The target is a chloramphenicol resistance protein from Lachnospiraceae, possibly just one domain of it. The binder, an antibody Fv, meets a site made mostly of β-strands, with helix and loop residues alongside.

Target sequence: MAQEKTILESIREYLTTCPVFSGSVIHKDYLPDGEGYSVNTAKGEPVYKKYADGKVLKQYWFTVTMKALDTEDASRTVDGIGNCQYLEEWLEKQSQDGSLPVMEGVTPVRIDTVKSGYLDSREAGYVKYLMECRMVYLDNR

Starting design: VH: EVQLQESGAELVRPGTSVKMSCKAAGYDDTDYEIGWVKQRPGHGLEWIGDIFPIYGSTNYNEKFKGKATLTADTSSSTAYMQLSSLTSEDSALYYCARKDFYFSYYSTYWGQGTLVTVSA VL: DIVMTQSPASLSASVGETVTITCRASENIFKFVTWYQQKQGKSPQLLVYNTKKLNEGVPSRFSGSGSGTQFSLKINSLQPEDFGSYYCQHTLNSRLTFGTGTKLEIK

The two are predicted to dock like this:
């Protein structure tokens, strides 16, 4: 288990270092009752680039969900769109700096925000914001 | 700052080959891809292909397979493009370009271009 | 391949005017459009990436917008040094294609 983390688990761990999550738990493919965060597997084309010598850059598609209390209380300072914008800028800077997830058998080369964060749903006193991402990586496995 | 220096202009005959170079200068020690772009008057910019020099791995625009061959010499920080079986349609300005970040999608650093003129 | 179509092919404008150049993609490329500026006799230079991010040193009078299949580059308060050609490029996948180009002439 510790020697063969999934790509999603590695991304989850990496995202915990972003200040927007501030020590909160990030769940995988699951959101608890109440406020919370999750990172989820998404569908998409798995091949980014195929070289003539057979080497392949792959892409891993995932989403980030931010579930927050639906309130008009101004003291809840940063809206969900603002948190998504922060994460998007953070991911861009991390990729520019080469500060990417460390993984066995996989060499990440960048993480992109494919769709900027947007309101996904509102119900039962909560709002969900969704952000669509991909990680491009060299698969050495 | 990274600077790309391309080889000088070439005047060549149809049916021959030409090989041009793109040398990286500056303190750039990082692994990176070098892309090649063709520009003819009235035709804009065309992506030819790219090479990852440390591995020698290449990726070609299908239109240029068999026409262009990309190679690299990491010891001299130089990438090369050879064009074969030249015709007048190969007369163009050829740029090399390097991406700003490791495997980034866009080209920040461009050479000055190599003018190739194919004339009988 | 993803076809990138620019309009207009050319335009003339006076210093101080605002101009907009458009780029249409033949399929959804999300935000992955890049704009290059090529001044006469010079190499292309990166201007805007990921739709709206300005490259280092690019004046704030340039702005990019759009998503999906329709994108724009806007130049506010046009300056004499802005004349030249502009190219969009998609960067969604490895088959990088350029737009058809827009030549901007300053009166």
């Amino acid at each position: 288990m510790a020697q063969e983390k999934t790509i999603l688990e590695s991304i989850r761990e990496y995202l915990t270092t972003c200040p927007v999550f501030s020590g909160s738990v990030i769940h995988k493919d699951y959101l608890p009752d109440g406020e919370g965060y999750s990172v989820n597997t998404a569908k998409g084309e798995p091949v980014y680039k195929k070289y003539a010598d057979g080497k392949v850059l792959k892409q891993y598609w995932f989403t980030v969900t931010m579930k927050a209390l639906d309130t008009e209380d101004a003291s809840r300072t940063v809206d969900g769109i603002g948190n998504c914008q922060y994460l998007e800028e953070w991911l861009e800077k991390q990729s520019q700096d080469g500060s990417l997830p460390v993984m066995e058998g996989v060499t990440p080369v960048r993480i992109d925000t494919v769709k900027s964060g947007y309101l996904d749903s509102r119900e039962a006193g909560y709002v969900k914001y969704l952000m669509e991402c991909r990680m491009v990586y060299l698969d050495n496995r | 700052e990274v600077q790309l220096q391309e080889s000088g202009a070439e005047l060549v005959r149809p049916g021959t080959s030409v090989k041009m170079s793109c040398k990286a200068a500056g303190y750039d020690d990082t692994d990176y891809e070098i892309g090649w772009v063709k520009q003819r008057p009235g035709h804009g910019l065309e992506w030819i292909g790219d090479i990852f020099p440390i591995y020698g791995s290449t990726n070609y625009n299908e239109k240029f397979k068999g026409k262009a061959t990309l190679t690299a010499d990491t010891s001299s920080s130089t990438a090369y493009m050879q064009l074969s079986s030249l015709t007048s349609e190969d007369s163009a300005l050829y740029y090399c370009a390097r991406k700003d970040f490791y495997f980034s999608y866009y080209s920040t650093y461009w050479g000055q271009g190599t003018l190739v003129t194919v004339s009988a | 391949d993803i076809v990138m179509t620019q309009s207009p092919a050319s335009l003339s404008a006076s210093v101080g005017e605002t101009v907009t150049i458009t780029c249409r993609a033949s399929e959804n490329i999300f935000k992955f459009v890049t704009w290059y500026q090529q001044k006469q006799g010079k190499s292309p230079q990166l201007l805007v990436y990921n739709t709206k991010k300005l490259n280092e040193g690019v004046p704030s009078r340039f702005s990019g917008s759009g998503s999906g299949t329709q994108f724009s580059l806007k130049i506010n308060s046009l300056q004499p040094e802005d004349f030249g050609s502009y190219y969009c490029q998609h960067t969604l996948n490895s088959r990088l294609t350029f737009g058809t180009g827009t030549k901007l002439e300053i009166k």

Numbering runs sequentially along each chain rather than by an antibody scheme. Binder residues carry VH or VL, and all others are the target's. Every structure and binding effect here is predicted, not measured.

## Trial 1: VH D50V

In the starting design, our first lead, VH Asp50 of CDR-H2 forms a salt bridge with Lys49. Versus that lead, D50V is predicted to bind far worse. No reliable pose emerges, probably because valine cannot offset the lysine's charge.

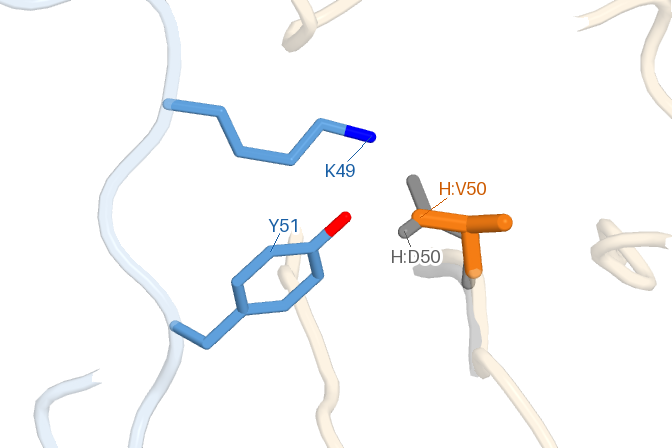
VH D50V overlaid on the earlier pose near Lys49 and Tyr51, with the old side chain gray, the new one orange and target residues blue. These views use one predicted model apiece and draw its polar contacts as dashes; only those that persist from model to model count as bonds in the text.

## Trial 2: VL S94T

VL Ser94, in CDR-L3, hydrogen-bonds to the Tyr48 backbone and rests against Lys49. Given S94T, the binder will likely bind far worse. Its placement becomes uncertain. Threonine keeps the hydroxyl, so the extra methyl may crowd a tight spot.

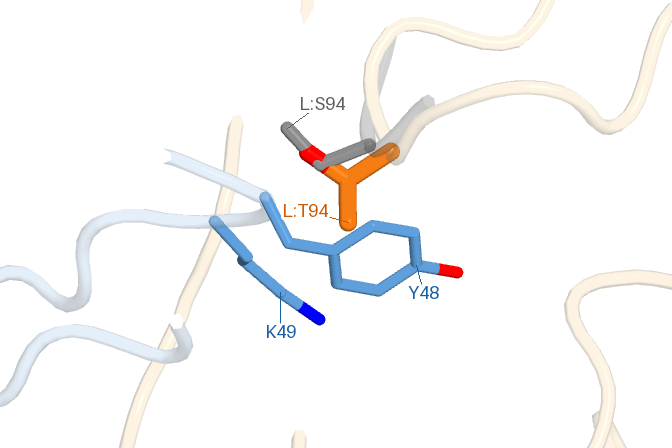
VL S94T beside Tyr48 and Lys49.

## Trial 3: VL N93I

Neighboring VL Asn93 only grazes Tyr48. The model's output for N93I is severely impaired binding, with no dependable pose. So faint a contact does not explain the loss; a branched side chain may distort the loop.

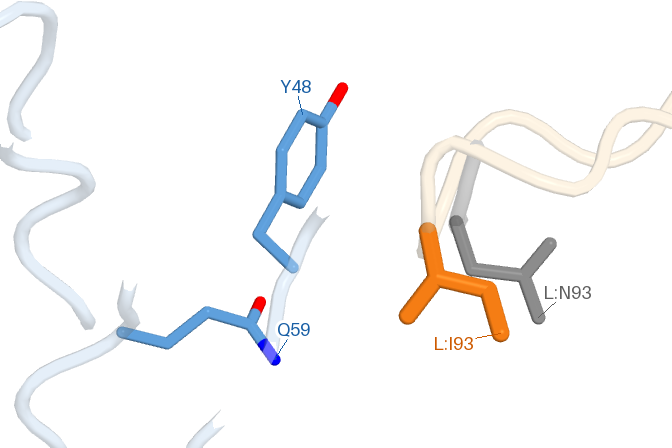
VL N93I near Tyr48 and Gln59.

## Trial 4: VH F103L

VH Phe103, in CDR-H3, brushes Arg110. Carrying F103L, the binder is expected to bind less readily, and it cannot be placed with confidence. The contacts leave the cause unclear.

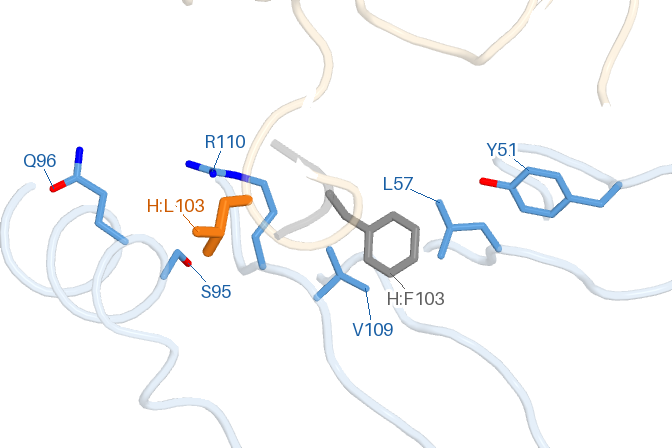
VH F103L amid Tyr51, Leu57, Gln96, Val109 and Arg110.

## Trial 5: VH Y55D

VH Tyr55, in CDR-H2, lies against Lys55. The predicted interaction with the Y55D variant suffers greatly, and no trustworthy pose remains. Aspartate complements lysine in charge, but the ring's broad surface apparently matters more.

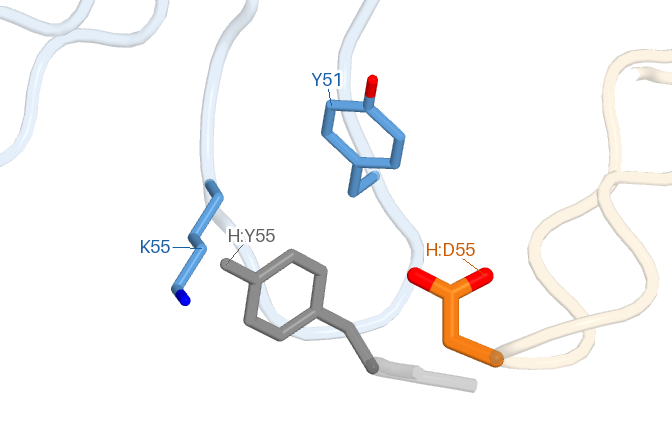
VH Y55D near Tyr51 and Lys55.

## Trial 6: VH F103W + VL Y49R + VL L92Y

VH Phe103 skims Arg110, framework residue VL Tyr49 hydrogen-bonds to Gln96, and the VL Leu92 backbone bonds to Arg134. Versus the current lead, this combination is predicted to bind worse.

VH Trp103 packs against Tyr51, Leu57 and Val109, VL Arg49 forms a salt bridge with Glu92, and VL Tyr92 meets Trp61 while keeping its backbone bond. These attractive contacts do not explain the decline, and no single mutation can be blamed.

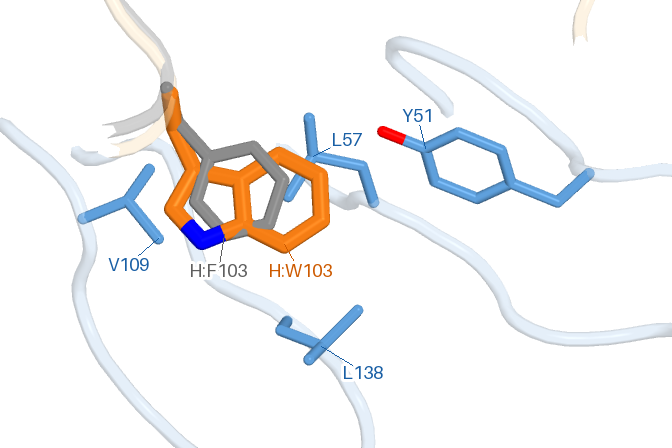
VH F103W with Tyr51, Leu57, Val109 and Leu138.

## Trial 7: VH E33W + VH K99D + VH F101L

VH Glu33, in CDR-H1, forms a salt bridge with Lys49 and hydrogen-bonds to Tyr51. VH Lys99 sits near the like-charged Lys49, and VH Phe101 grazes Gln96. Given these mutations, the binder will likely bind far worse.

There is no convincing pose. Trading an acid for bulky tryptophan may outweigh any relief of repulsion, though the effects cannot be separated.

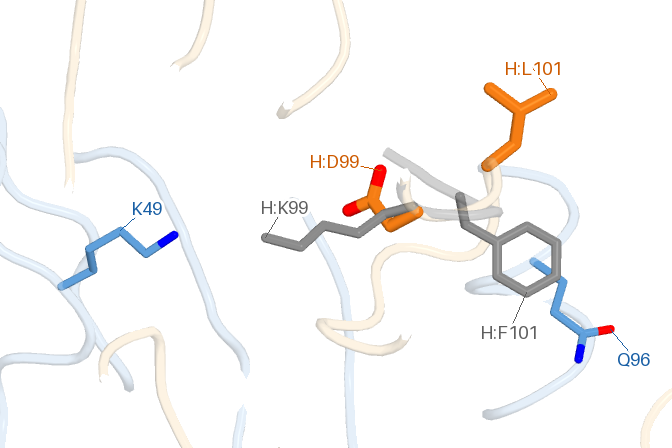
VH F101L + VH K99D overlaid on the earlier pose near Lys49 and Gln96.

## Trial 8: VH F52L

VH Phe52, in CDR-H2, makes glancing contact with Tyr51. The model reports improved binding for F52L, which becomes the current lead. VH Leu52 touches Tyr51 just as lightly, so the contacts offer no explanation; a smaller side chain may let the loop settle.

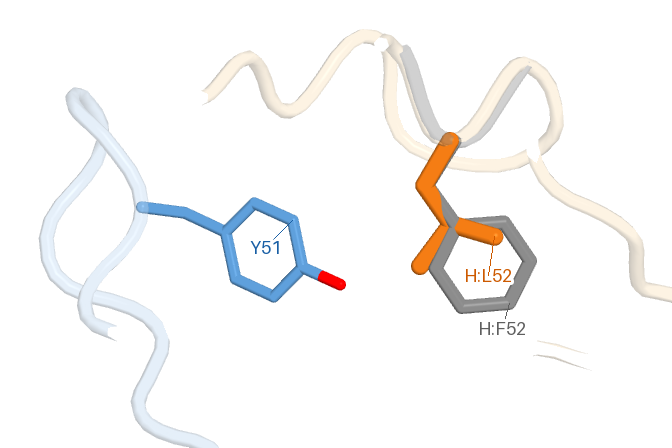
VH F52L beside Tyr51.

## Trial 9: VL F32L

VL Phe32, in CDR-L1, covers Asp112, Val114 and Arg134. With F32L, the binder is expected to bind about as before, and the mutation is not kept.

VL Leu32 retains only Val114. VL Lys31 trades its hydrogen bond to the Thr113 backbone for packing there and a backbone bond with Val114. VL Tyr49 gains a hydrogen bond to Glu92, while VH Asn59 loses Tyr51. The gains and losses plausibly cancel.

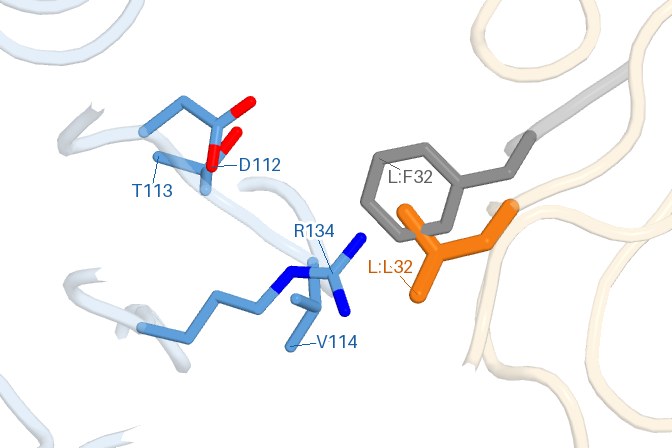
VL F32L with Asp112, Thr113, Val114 and Arg134.

## Trial 10: VH Y102R + VH Y105F + VL K31R

In CDR-H3, VH Tyr102 rests on Val109, while VH Tyr105 lies against Tyr48, Arg110 and Asp112 and hydrogen-bonds to Asp112 and Arg134. VL Lys31 forms a salt bridge with Glu88 and bonds to the Thr113 backbone. The predicted interaction benefits, and this variant becomes the current lead.

VH Arg102 packs on Gln96 and makes a backbone hydrogen bond to Arg110. VH Phe105 gives up the hydroxyl's bonds and nestles against Tyr48, Arg110 and Val136. VL Arg31 keeps lysine's interactions, adding packing on Thr113 and Val114 and a hydrogen bond to Ser116. Elsewhere, VH Tyr55 reaches Leu138 and VH Ser104 meets Arg110. Arginine's reach and hydrogen-bonding capacity may help, but the credit belongs to the set.

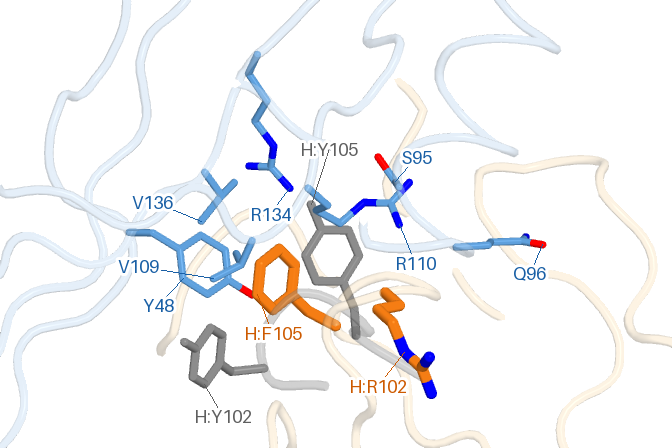
VH Y105F + VH Y102R with Tyr48, Gln96, Val109, Arg110, Arg134 and Val136.

## Trial 11: VH E33M + VH D50E + VH F103L

VH Glu33 and VH Asp50 both pair with Lys49, the former also engaging Tyr51, and VH Phe103 now leans on Gln96. Versus the current lead, this set is predicted to bind far worse, without a credible pose. Removing one acid and lengthening another may upset the fit around Lys49, although F103L was already unfavorable alone.

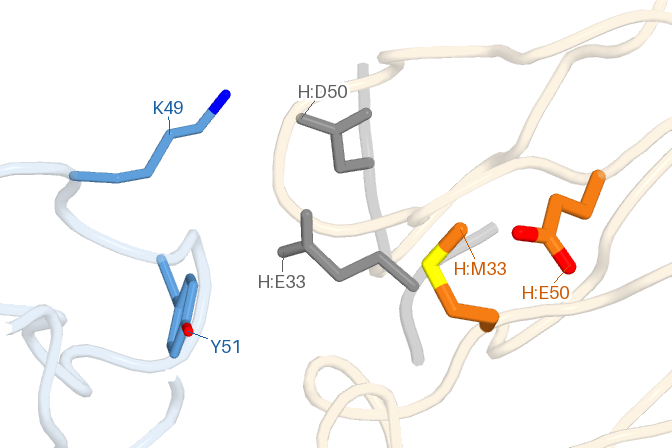
VH E33M + VH D50E near Lys49 and Tyr51.

## Trial 12: VH T58S

VH Thr58, in CDR-H2, shares a backbone-to-backbone hydrogen bond with Ala52. Given T58S, the binder will likely bind about the same, so the lead stands. Serine keeps that bond, suggesting the methyl contributes little.

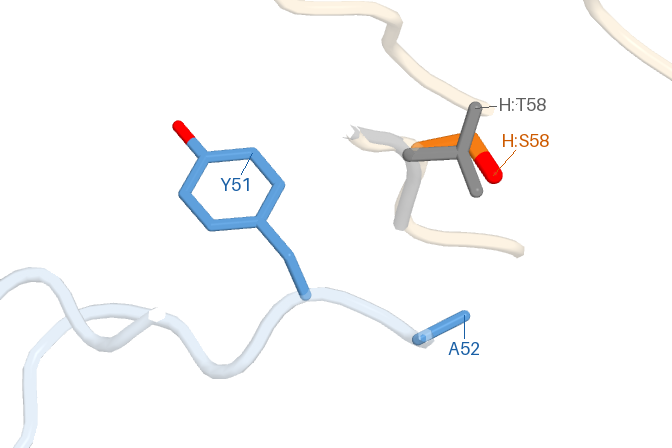
VH T58S beside Tyr51 and Ala52.

## Trial 13: VH D50N

VH Asp50 still holds its salt bridge with Lys49. The model's output for D50N is sharply impaired binding and an uncertain pose. Asparagine nearly matches aspartate in shape but is neutral, which points to charge as a requirement.

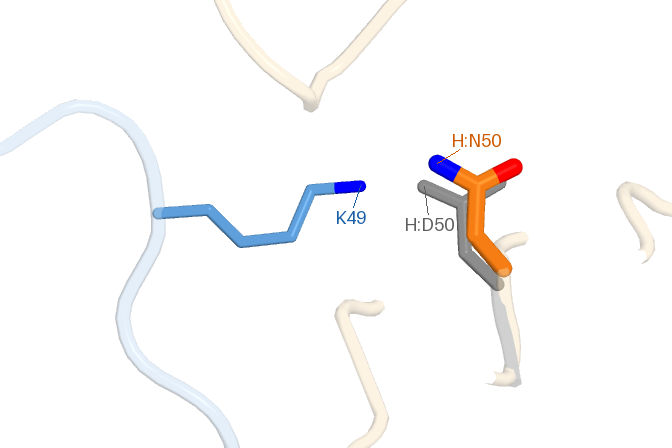
VH D50N overlaid on the earlier pose beside Lys49.

## Trial 14: VH S104G

VH Ser104, in CDR-H3, sits against Arg110. Carrying S104G, the binder is expected to bind more readily, and this becomes the current lead. VH Gly104 hardly touches Arg110, so added contact there is not the reason. Glycine may ease crowding or allow a more comfortable backbone turn.

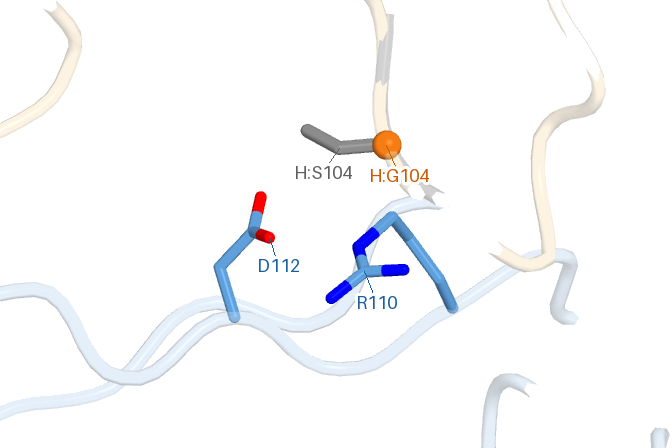
VH S104G near Arg110 and Asp112.

## Trial 15: VH Y55N + VL F32H + VL S94R

VH Tyr55 spans Lys55 and Leu138, and VL Phe32 covers Asp112, Val114 and Arg134. VL Ser94 bonds to the Tyr48 backbone and packs against Tyr48 and Lys49. The predicted interaction suffers badly, leaving no reliable pose. Losing the tyrosine and enlarging the serine both echo earlier setbacks, but neither is isolated here.

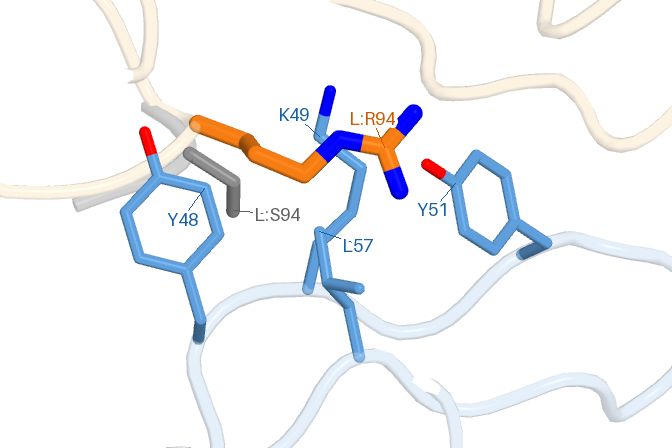
VL S94R overlaid on the earlier pose near Tyr48, Lys49, Tyr51 and Leu57.

## Trial 16: VH S57R

VH Ser57, in CDR-H2, tucks against Tyr51 and hydrogen-bonds to Asp53. Versus the current lead, S57R is predicted to bind far worse, and its placement is unclear. Arginine could in principle pair with Asp53, but is probably too large for this space.

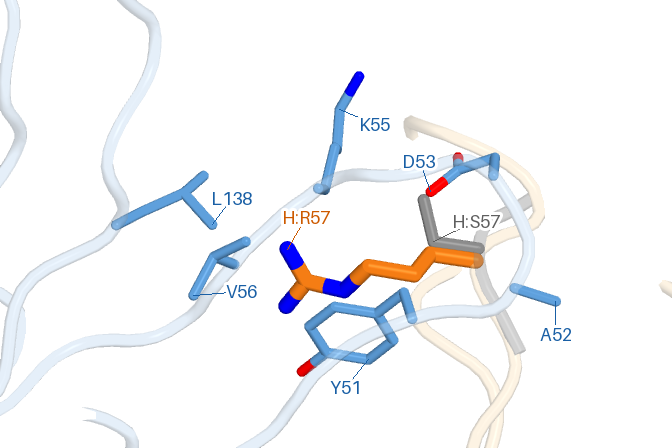
VH S57R with Tyr51, Ala52, Asp53 and Lys55.

## What the target wants

The best design is the Trial 14 variant, carrying VH F52L + VH Y102R + VH S104G + VH Y105F + VL K31R. It is predicted to bind far better than the start, with a confidently modelled interface.

Final design: VH: EVQLQESGAELVRPGTSVKMSCKAAGYDDTDYEIGWVKQRPGHGLEWIGDILPIYGSTNYNEKFKGKATLTADTSSSTAYMQLSSLTSEDSALYYCARKDFRFGFYSTYWGQGTLVTVSA VL: DIVMTQSPASLSASVGETVTITCRASENIFRFVTWYQQKQGKSPQLLVYNTKKLNEGVPSRFSGSGSGTQFSLKINSLQPEDFGSYYCQHTLNSRLTFGTGTKLEIK

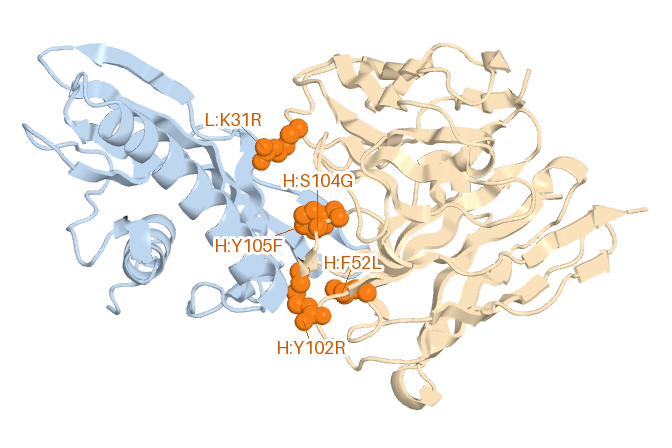
The final complex, with the target pale blue, the binder pale orange and side chains that differ from the start as orange spheres.

The predictions favor acids around Lys49: aspartate at VH 50 and, less directly tested, glutamate at VH 33. They favor small serines at VL 94 and VH 57, bonding to the Tyr48 backbone and Asp53, and tyrosine at VH 55 over Lys55 and Leu138.

Leucine is preferred at VH 52, glycine at VH 104 and phenylalanine at VH 103. Arginines at VH 102 and VL 31 with phenylalanine at VH 105 are favored as a group, engaging Gln96, Glu88 and the strand surface around Arg110. VH 58 tolerates serine, and VL 32 tolerates leucine.

The predictions argue against neutralizing VH Asp50, enlarging VL Ser94 or VH Ser57, replacing VH Tyr55 with a short polar residue, and putting isoleucine at VL 93.